Target: ferritin-like diiron domain-containing protein, from an unclassified Elusimicrobiota bacterium

Target sequence: MELNKLLEGLINEEFLDVSIYNAEAGLFAEKLIGGARIAEIFSVFAREEAEHALALMKITGKKGGVKTEKISVGSSLRQCLEMHVKRESLSVDTYNELLERLAAPEHKMIIKGIIAQETEHLRAAKEYLAKIRAANEK

Starting binder sequence: GNFDFVKLVYVLLQVIFDLFEVEDEEVKKRGEEVLKEFKELAKKFGIKFESKDGMATLYVPENFSEEQIEELEKILEKLEKILKELKKAVENQ

The two are predicted to dock like this:
Amino acid sequence: MELNKLLEGLINEEFLDVSIYNAEAGLFAEKLIGGARIAEIFSVFAREEAEHALALMKITGKKGGVKTEKISVGSSLRQCLEMHVKRESLSVDTYNELLERLAAPEHKMIIKGIIAQETEHLRAAKEYLAKIRAANEK
Amino acid sequence: GNFDFVKLVYVLLQVIFDLFEVEDEEVKKRGEEVLKEFKELAKKFGIKFESKDGMATLYVPENFSEEQIEELEKILEKLEKILKELKKAVENQ
Repeated sequence: MELNKLLEGLINEEFLDVSIYNAEAGLFAEKLIGGARIAEIFSVFAREEAEHALALMKITGKKGGVKTEKISVGSSLRQCLEMHVKRESLSVDTYNELLERLAAPEHKMIIKGIIAQETEHLRAAKEYLAKIRAANEK
Repeated sequence: GNFDFVKLVYVLLQVIFDLFEVEDEEVKKRGEEVLKEFKELAKKFGIKFESKDGMATLYVPENFSEEQIEELEKILEKLEKILKELKKAVENQ
């Protein structure tokens, strides 16, 4: 994939993630018993995704906005977490590809920071999903 | 300009949930009418909406005219209004 298209896609995906996490935070704070904690976690993730989008825009010189052809949200916490595991895993892989294609050390450092945060998002989603599955087995 | 399609999907998901739960037939019928209006607009604009296995998915064309965006804003406002009515009705059950 051409580097500029990869970067544009990442910016779009980051803004999409901001919107999805914020929407899920609102949904689960309102519709889920004990949902305030996961809503807080998703709100933090939304802010971090916004930071990632801004960082990418600075690297590329592009001004972004959400331009997506497919938007999916889950109706249950489990489905949302399963979606996020897939999305965050792909994001980590994509950022690692980008990291190998960048030349400037200051850009590489920014992308490494993003990878660390996306990896934490993935870890948190998997952890919470495991807790849900364990609770359902009891 | 830009229209917030994620907000639209989020509002749609909540309307569908509350329509399933609401017992007040008058509020339910009004909600179904607004949802039908959205589906007709979506078909006109080439927007596809799917609900499968607890996931709501919106497939959105890349560009919209200013007039189309204005219509999307109006239907979003109607969906938000009916969502408030649905939430209140469900809470009173």

Every structure and every binding outcome described here was computed; none was measured.

### Candidate 1: positions 17, 55 and 60

The edits were phenylalanine 17 to glutamate, methionine 55 to glutamine and valine 60 to lysine. The binder carrying all three was predicted to outbind the starting design, so they were carried forward together.

On the binder's first helix, Phe17 had rested against the target's Ser75; Glu17 hydrogen-bonded to it instead. On strand 2, Met55 had covered Ser72, Val73, Gly74, Gln79 and Met83, and Gln55 kept only Met83. In the loop after that strand, residue 60 kept its backbone pairing with target Glu69, while the new lysine side chain lay against Glu69 and hydrogen-bonded to the backbone of Thr68. A plausible reason for the gain is lysine's positive charge beside an acidic residue, though the three edits were not separated.

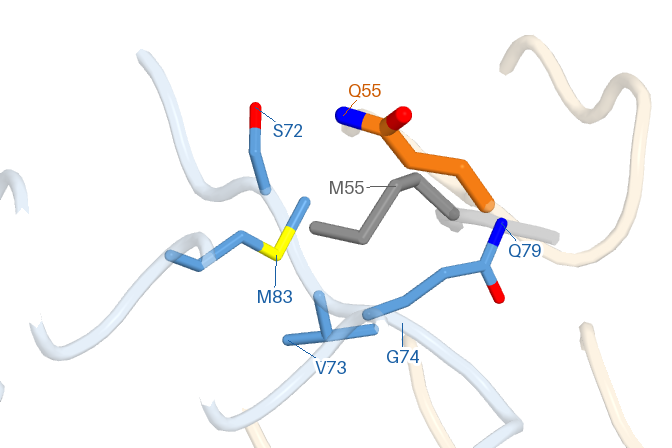
Methionine 55 to glutamine, with target residues Ser72, Val73, Gly74, Gln79 and Met83; the old side chain is gray, the new one orange and the target blue. Here and below, any dashes link polar atoms that lie close in one sampled model; only those that persist from model to model count as bonds in the text.

### Candidate 2: positions 6, 56 and 87

Next came valine 6 to isoleucine, alanine 56 to glutamine and lysine 87 to arginine. Due to these edits, the interaction was expected to be undermined, and the incumbent stayed.

Ile6, on helix 1, held Val6's contacts with the target's Ser19, Ile20 and Ile71 and added Leu16. Gln56, on strand 2, kept the backbone pairing with Val73. Arg87, on helix 3, kept the salt bridge to Glu30 but came close to the like-charged Lys31. Elsewhere, the binder's Glu17 lost its hydrogen bond to Ser75, and Val9 lost Ile71. Those losses may have outweighed the slightly larger greasy contact at position 6.

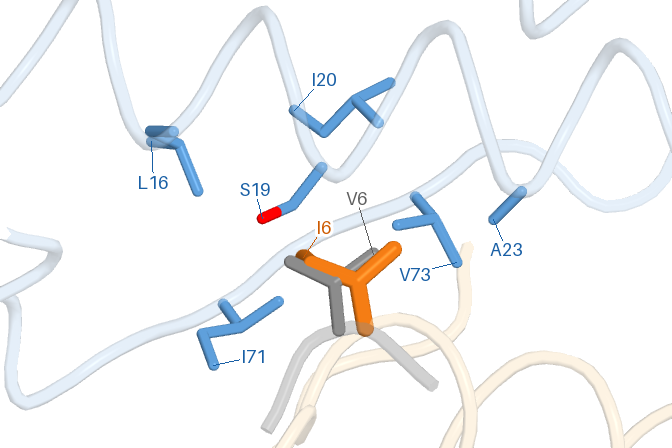
Valine 6 to isoleucine, among target residues Leu16, Ser19, Ile20, Ala23, Ile71 and Val73.

### Candidate 3: positions 6, 10 and 59

This candidate combined valine 6 to leucine, tyrosine 10 to phenylalanine and tyrosine 59 to alanine. Predicted call: binding strongly reduced, with the incumbent kept.

In the incumbent, Tyr10 on helix 1 nestled among the target's Ala23, Glu24, Leu27 and Val73 and hydrogen-bonded to Glu24. Tyr59, on strand 2, lay against Lys70. The model gave no trustworthy placement for the variant, so its new contacts cannot be read. Phenylalanine lacks the hydroxyl of tyrosine and alanine lacks the whole ring, so lost polar and aromatic contacts are a reasonable inference.

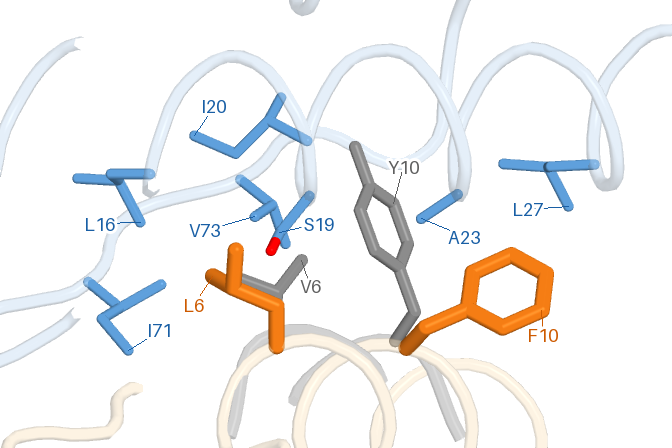
Tyrosine 10 to phenylalanine and valine 6 to leucine, laid onto the earlier design's pose near target residues Leu16, Ser19, Ile20, Ala23, Leu27, Ile71 and Val73.

### Candidate 4: positions 4, 57 and 62

The edits were aspartate 4 to tyrosine, threonine 57 to asparagine and glutamate 62 to tyrosine. With them, the binder was modelled as binding far less strongly than the incumbent, which remained in place.

Asp4, in the loop before helix 1, had only grazed the target's Ser19. Thr57, on strand 2, had touched Lys70 and hydrogen-bonded to Ser72. Glu62, in a loop, had sat beside Glu69, an unfavorable pairing of like charges. Removing that clash did not rescue the candidate. Its pose was too uncertain to show which edit did the harm, though Thr57 had the most to lose.

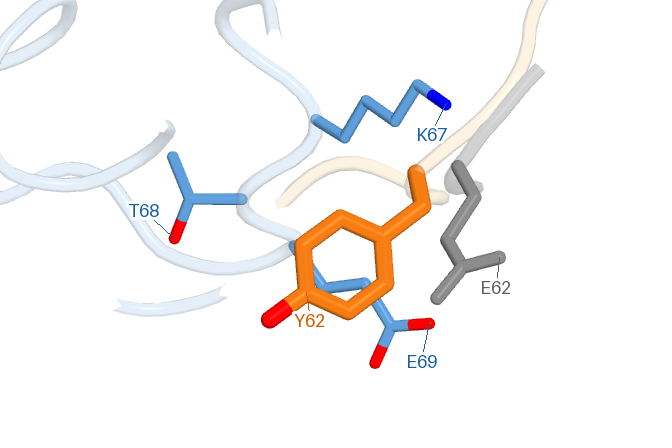
Glutamate 62 to tyrosine, laid onto the earlier design's pose beside target residues Lys67, Thr68 and Glu69.

### Candidate 5: positions 53, 54 and 59

Here aspartate 53 became leucine, glycine 54 became tyrosine and tyrosine 59 became asparagine. With these edits, the binder's engagement with the target was predicted to be severely impaired, and none was kept.

Asp53 and Gly54 lie in the loop leading into strand 2. There, the backbone of Asp53 hydrogen-bonded to the target's Gln79, and the backbone of Gly54 bonded to both the backbone and side chain of Ser75. No reliable pose emerged for the variant. A likely problem is size: tyrosine puts a large ring where glycine had no side chain at all.

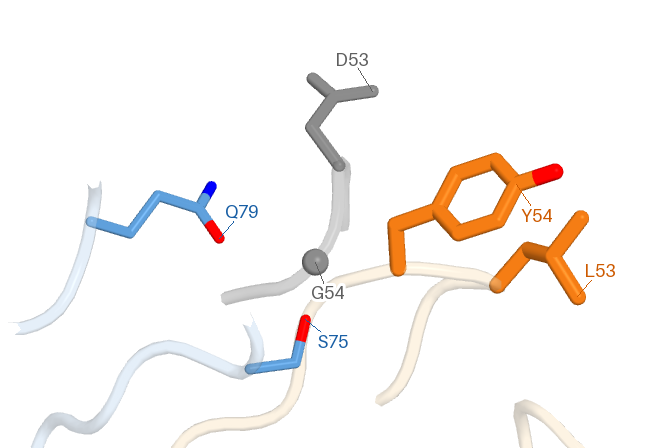
Glycine 54 to tyrosine and aspartate 53 to leucine, laid onto the earlier design's pose near target residues Ser75 and Gln79.

### Candidate 6: positions 53, 55 and 58

The next edits were aspartate 53 to threonine, glutamine 55 to histidine and leucine 58 to valine. For this binder, the set was predicted to hinder binding badly, so the incumbent stood.

Asp53 had used its backbone to reach target Gln79, Gln55 had touched Met83, and Leu58 had paired with Ile71 backbone to backbone along strand 2. The prediction was too unsure to say which of these survived. These are fairly modest substitutions, and the contacts do not explain so large a drop.

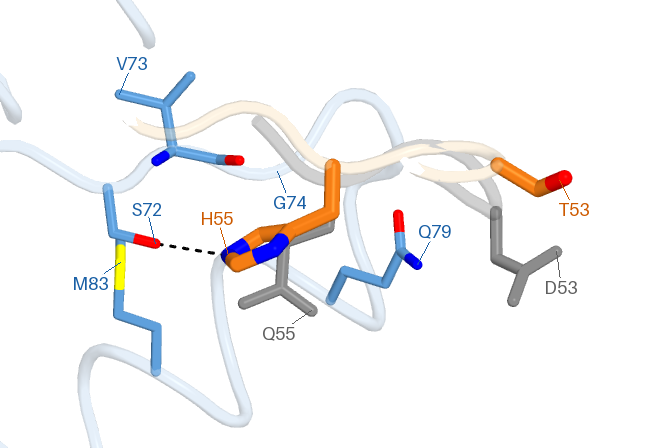
Glutamine 55 to histidine and aspartate 53 to threonine, near target residues Ser72, Val73, Gly74, Gln79 and Met83.

### Candidate 7: positions 4, 17 and 56

This one carried aspartate 4 to tyrosine, glutamate 17 to tyrosine and alanine 56 to valine. It was predicted to underperform the incumbent by a wide margin and was dropped.

Glu17 had hydrogen-bonded to the target's Ser75 from helix 1, and Ala56 had paired with Val73 through its backbone. Asp4 had contributed little. With no dependable pose, the fate of each contact is unknown. Swapping a small charged side chain for a bulky ring at position 17 is one possible cause.

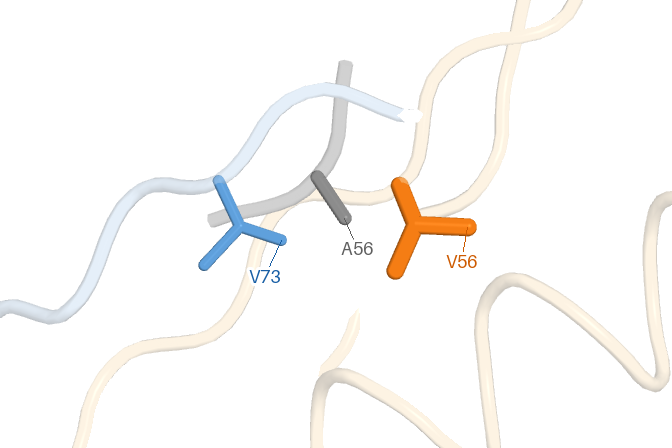
Alanine 56 to valine, laid onto the earlier design's pose opposite target residue Val73.

### Candidate 8: positions 56, 62 and 87

The edits were alanine 56 to lysine, glutamate 62 to arginine and lysine 87 to arginine. Due to them, the interaction was predicted to be weakened, and the incumbent was retained.

Locally, little looked wrong. Lys56 kept its backbone pairing with the target's Val73, and Arg87 kept its salt bridge to Glu30. Arg62 even turned a like-charge encounter with Glu69 into a salt bridge and reached Lys67. Yet the binder's Glu17 again lost its hydrogen bond to Ser75, and Val9 again lost Ile71, as in candidate 2. Those shared losses may have cost more than the new salt bridge returned.

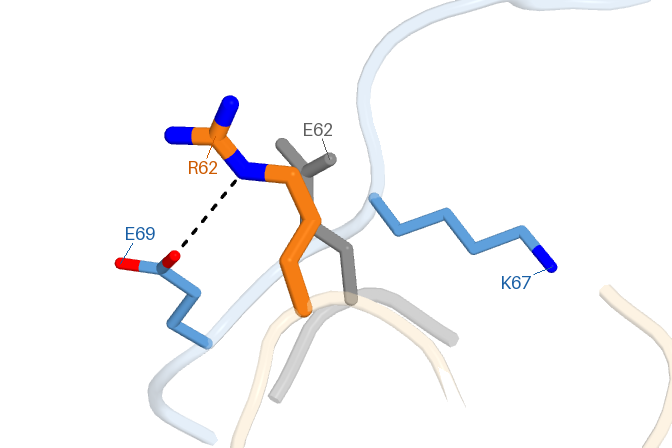
Glutamate 62 to arginine, with target residues Lys67 and Glu69.

### Candidate 9: positions 17, 59 and 62

Glutamate 17 to lysine, tyrosine 59 to glutamate and glutamate 62 to arginine were tried together. Predicted call: binding greatly reduced, and the incumbent stayed.

Lys17 found no lasting partner, so the hydrogen bond to the target's Ser75 was gone. Glu59 gave up Tyr59's contact with Lys70 for a hydrogen bond to Thr68. Arg62 again formed a salt bridge with Glu69, and Lys60 made one too, but lost its hydrogen bond to Thr68's backbone. Tyr10 also lost its contacts with Ala23 and its hydrogen bond to Glu24. The gains in charge pairing apparently did not repay the losses elsewhere.

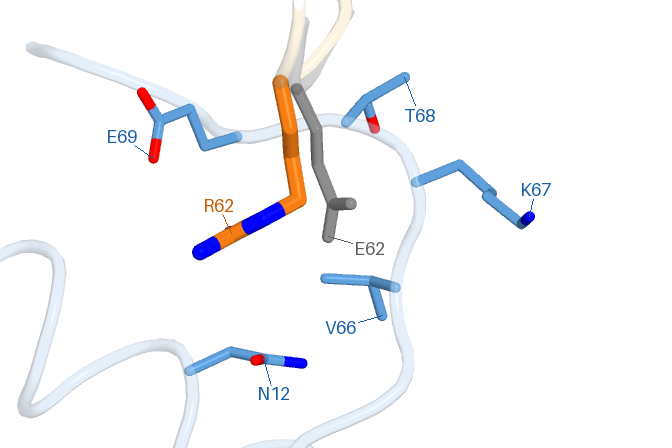
Glutamate 62 to arginine, with the old binder laid onto the new pose near target residues Asn12, Val66, Lys67, Thr68 and Glu69.

### Candidate 10: positions 17, 54 and 60

The edits were glutamate 17 to glutamine, glycine 54 to asparagine and lysine 60 to threonine. The resulting variant was modelled as binding far less strongly than the incumbent, which was kept.

Gln17 still hydrogen-bonded to the target's Ser75, and Asn54 kept both of Gly54's backbone bonds there. Thr60 held the bonds to Thr68 and Glu69, losing only lysine's contact along Glu69. Such a small change in contacts does not account for the size of the fall.

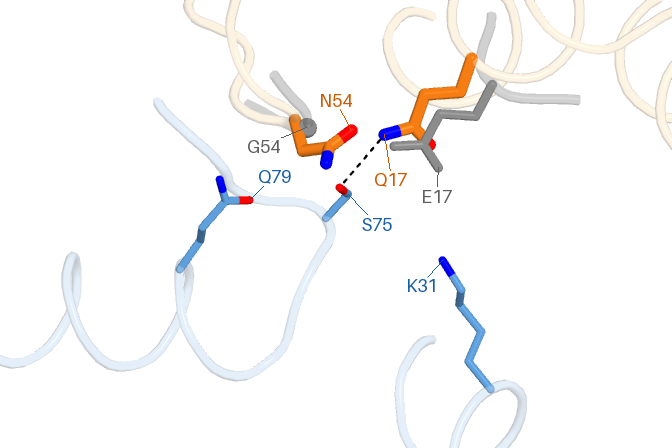
Glycine 54 to asparagine and glutamate 17 to glutamine, near target residues Lys31, Ser75 and Gln79.

### Candidate 11: positions 5, 10 and 58

Phenylalanine 5 to arginine, tyrosine 10 to arginine and leucine 58 to proline made up this candidate. The set was expected to impair engagement with the target severely, and the incumbent was unchanged.

Phe5, early in helix 1, had only light contact with the target's Ile71. Tyr10 was far more embedded, and Leu58 paired with Ile71 through its backbone. No pose could be trusted. Proline is a poor fit in a strand that pairs through its backbone, which may explain part of the loss.

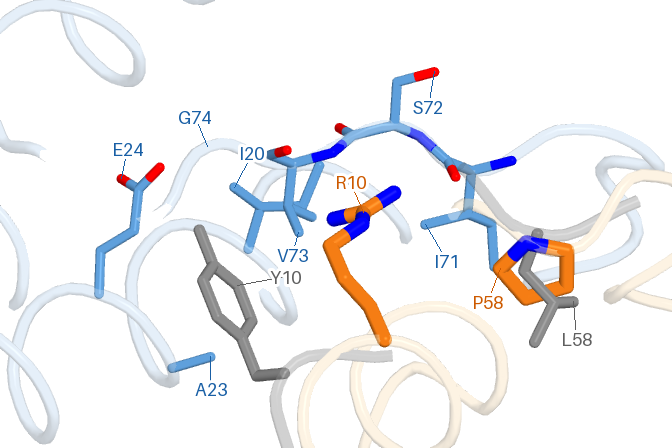
Tyrosine 10 to arginine and leucine 58 to proline, laid onto the earlier design's pose near target residues Ile20, Ala23, Glu24, Ile71, Ser72, Val73 and Gly74.

### Candidate 12: positions 5, 17 and 54

The edits were phenylalanine 5 to leucine, glutamate 17 to tyrosine and glycine 54 to tyrosine. For this binder, they were predicted to hinder binding heavily, so none was adopted.

Glu17 and Gly54 both met the target's Ser75 in the incumbent, one through its side chain and the other through its backbone. Here both became tyrosine, and the model could not place the complex with assurance. Crowding by two large rings around one small serine is a fair inference.

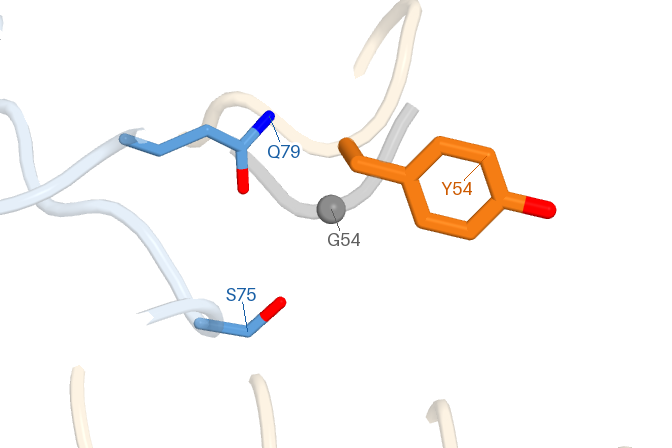
Glycine 54 to tyrosine, laid onto the earlier design's pose near target residues Ser75 and Gln79.

### Candidate 13: positions 9, 10 and 56

Valine 9 to methionine, tyrosine 10 to serine and alanine 56 to glycine came next. The candidate was predicted to fall far short of the incumbent, which stayed.

Val9, on helix 1, had touched the target's Ile71 and Val73. Its neighbor Tyr10 had reached Ala23, Glu24, Leu27 and Val73, and Ala56 had paired with Val73's backbone. The variant's pose was unreliable. Serine is much too small to replace tyrosine's ring, the likeliest visible weakness.

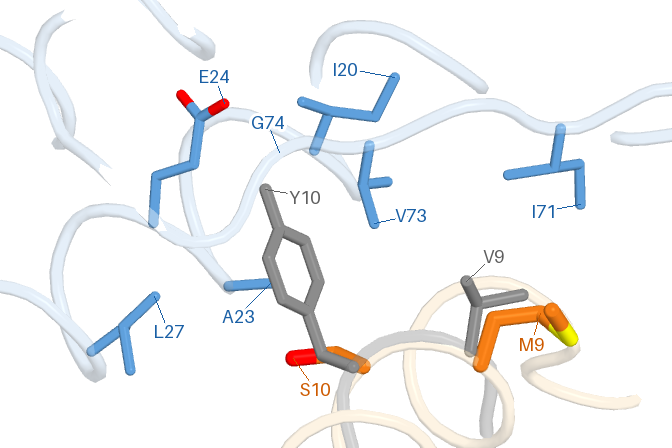
Tyrosine 10 to serine and valine 9 to methionine, laid onto the earlier design's pose near target residues Ile20, Ala23, Glu24, Leu27, Ile71, Val73 and Gly74.

### Candidate 14: positions 5, 13 and 55

This candidate held phenylalanine 5 to leucine, leucine 13 to proline and glutamine 55 to glutamate. Due to these edits, the interaction was predicted to be strongly undermined, and the incumbent remained.

Leu5 made contact with the target's Ile71, and Glu55 still touched Met83. Pro13, however, lost Leu13's contact with Ser75, while Val6 let go of Ile71 and Glu17 of Ser75. Proline tends to disrupt helices, and position 13 lies within helix 1, so disturbance there is a sensible suspicion.

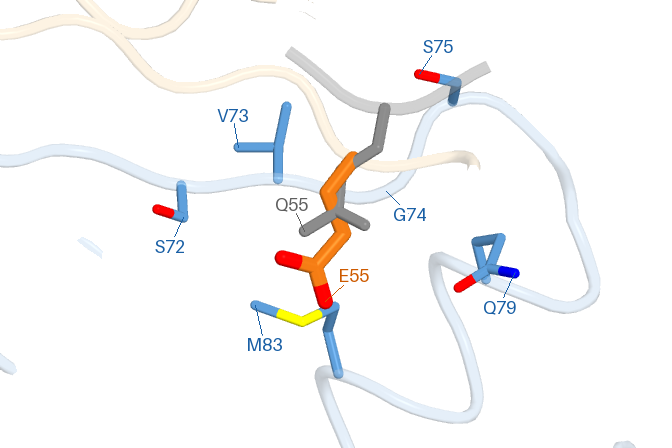
Glutamine 55 to glutamate, near target residues Ser72, Val73, Gly74, Ser75, Gln79 and Met83.

### Candidate 15: positions 6, 57 and 59

The edits were valine 6 to glutamate, threonine 57 to valine and tyrosine 59 to glutamate. Predicted call: binding sharply reduced, with no change of incumbent.

Val6 had made greasy contact with the target's Ile20 and Ile71, beside Ser19. Thr57 had hydrogen-bonded to Ser72, something valine's side chain cannot do, and Tyr59 had covered Lys70. The pose was not dependable. Placing a negative charge among nonpolar residues at position 6 probably contributed.

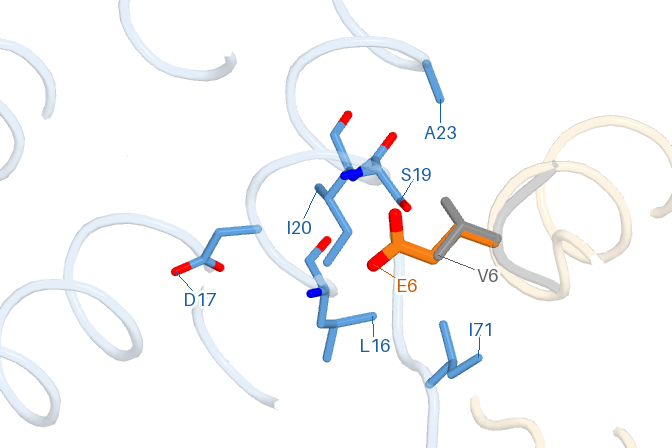
Valine 6 to glutamate, laid onto the earlier design's pose near target residues Leu16, Asp17, Ser19, Ile20, Ala23 and Ile71.

### Candidate 16: positions 14, 55 and 83

Glutamine 14 to leucine, glutamine 55 to methionine and leucine 83 to arginine were tested together. The variant was modelled as binding more strongly than the incumbent, and all three edits were carried forward.

Leu14, on helix 1, made firmer contact with the target's Leu27 than Gln14 had. Met55, restoring the starting residue, traded Met83 for Val73, Gly74 and Gln79. Arg83, on helix 3, gained a salt bridge to Glu30 where leucine had touched nothing. Tyr10 also hydrogen-bonded to Gly74's backbone. Better matching of nonpolar and charged partners is a likely reason, but no edit can be credited alone.

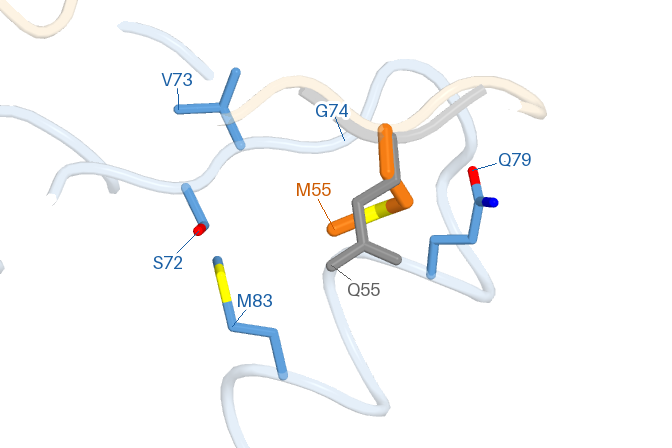
Glutamine 55 to methionine, near target residues Ser72, Val73, Gly74, Gln79 and Met83.

### Candidate 17: positions 18, 23 and 60

The edits were aspartate 18 to tyrosine, glutamate 23 to lysine and lysine 60 to isoleucine. With these in place, engagement with the target was predicted to be impaired, so the incumbent was kept.

Positions 18 and 23 had no steady contact before or after. Ile60 kept the backbone pairing with the target's Glu69 and touched Ile71, but lost lysine's hydrogen bond to Thr68's backbone and its contact with Glu69. Tyr10 lost its bond to Gly74's backbone. Isoleucine's lack of a polar, charged end plausibly explains some of the decline.

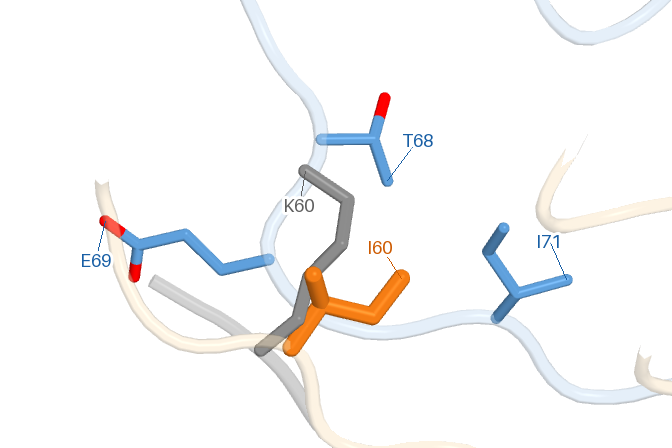
Lysine 60 to isoleucine, near target residues Thr68, Glu69 and Ile71.

### The best design

Candidate 16 finished as the best design, predicted to bind far better than the start. It differs at four positions: Leu14, Glu17, Lys60 and Arg83.

Final binder sequence: GNFDFVKLVYVLLLVIEDLFEVEDEEVKKRGEEVLKEFKELAKKFGIKFESKDGMATLYKPENFSEEQIEELEKILEKLEKIRKELKKAVENQ

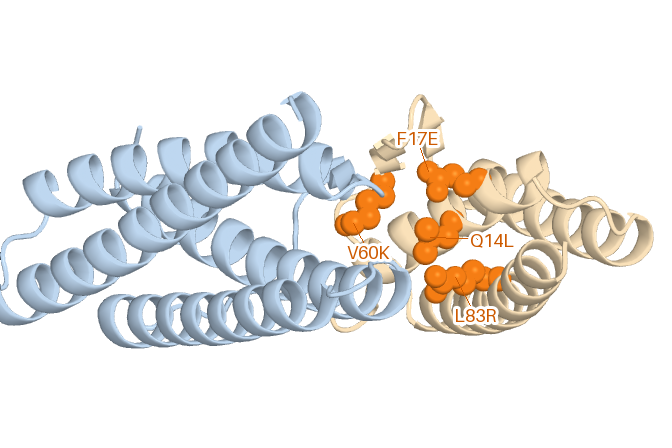
The whole final complex, with the target pale blue, the binder pale orange and the side chains that differ from the start shown as orange spheres.

### What this target wants from a binder

The predictions favor a nonpolar face on helix 1. Val6, Val9, Leu13 and Leu14 meet the target's greasy patches around Ile20, Leu27 and Ile71, while Tyr10 supplies both a ring and a hydroxyl. Phenylalanine, arginine and serine at position 10 all appeared in much weaker candidates. Glu17 suits Ser75, although glutamine kept that bond in a candidate that still fell far.

Strand 2 and its flanking loops need backbone pairing with the target's 69 to 75 stretch. The predictions favor glycine at 54, threonine at 57 and tyrosine at 59; every replacement tried there came in a far weaker candidate. Position 55 is less settled: glutamine arrived with one gain and methionine with the next. Lysine at 60 looks best beside Glu69, with threonine and isoleucine both in losing sets.

On helix 3, basic residues at 83 and 87 suit Glu30, but arginine brought no visible advantage over lysine at 87. Arginine at 62 made a salt bridge with Glu69 in two losing candidates, so a new charge pair alone is weak evidence of improvement.

What to avoid, as far as the predictions go, is proline in the helix or strand, bulk at Gly54, and charge at Val6 or Tyr10. Because edits were always tested in threes, these remain leanings rather than isolated effects.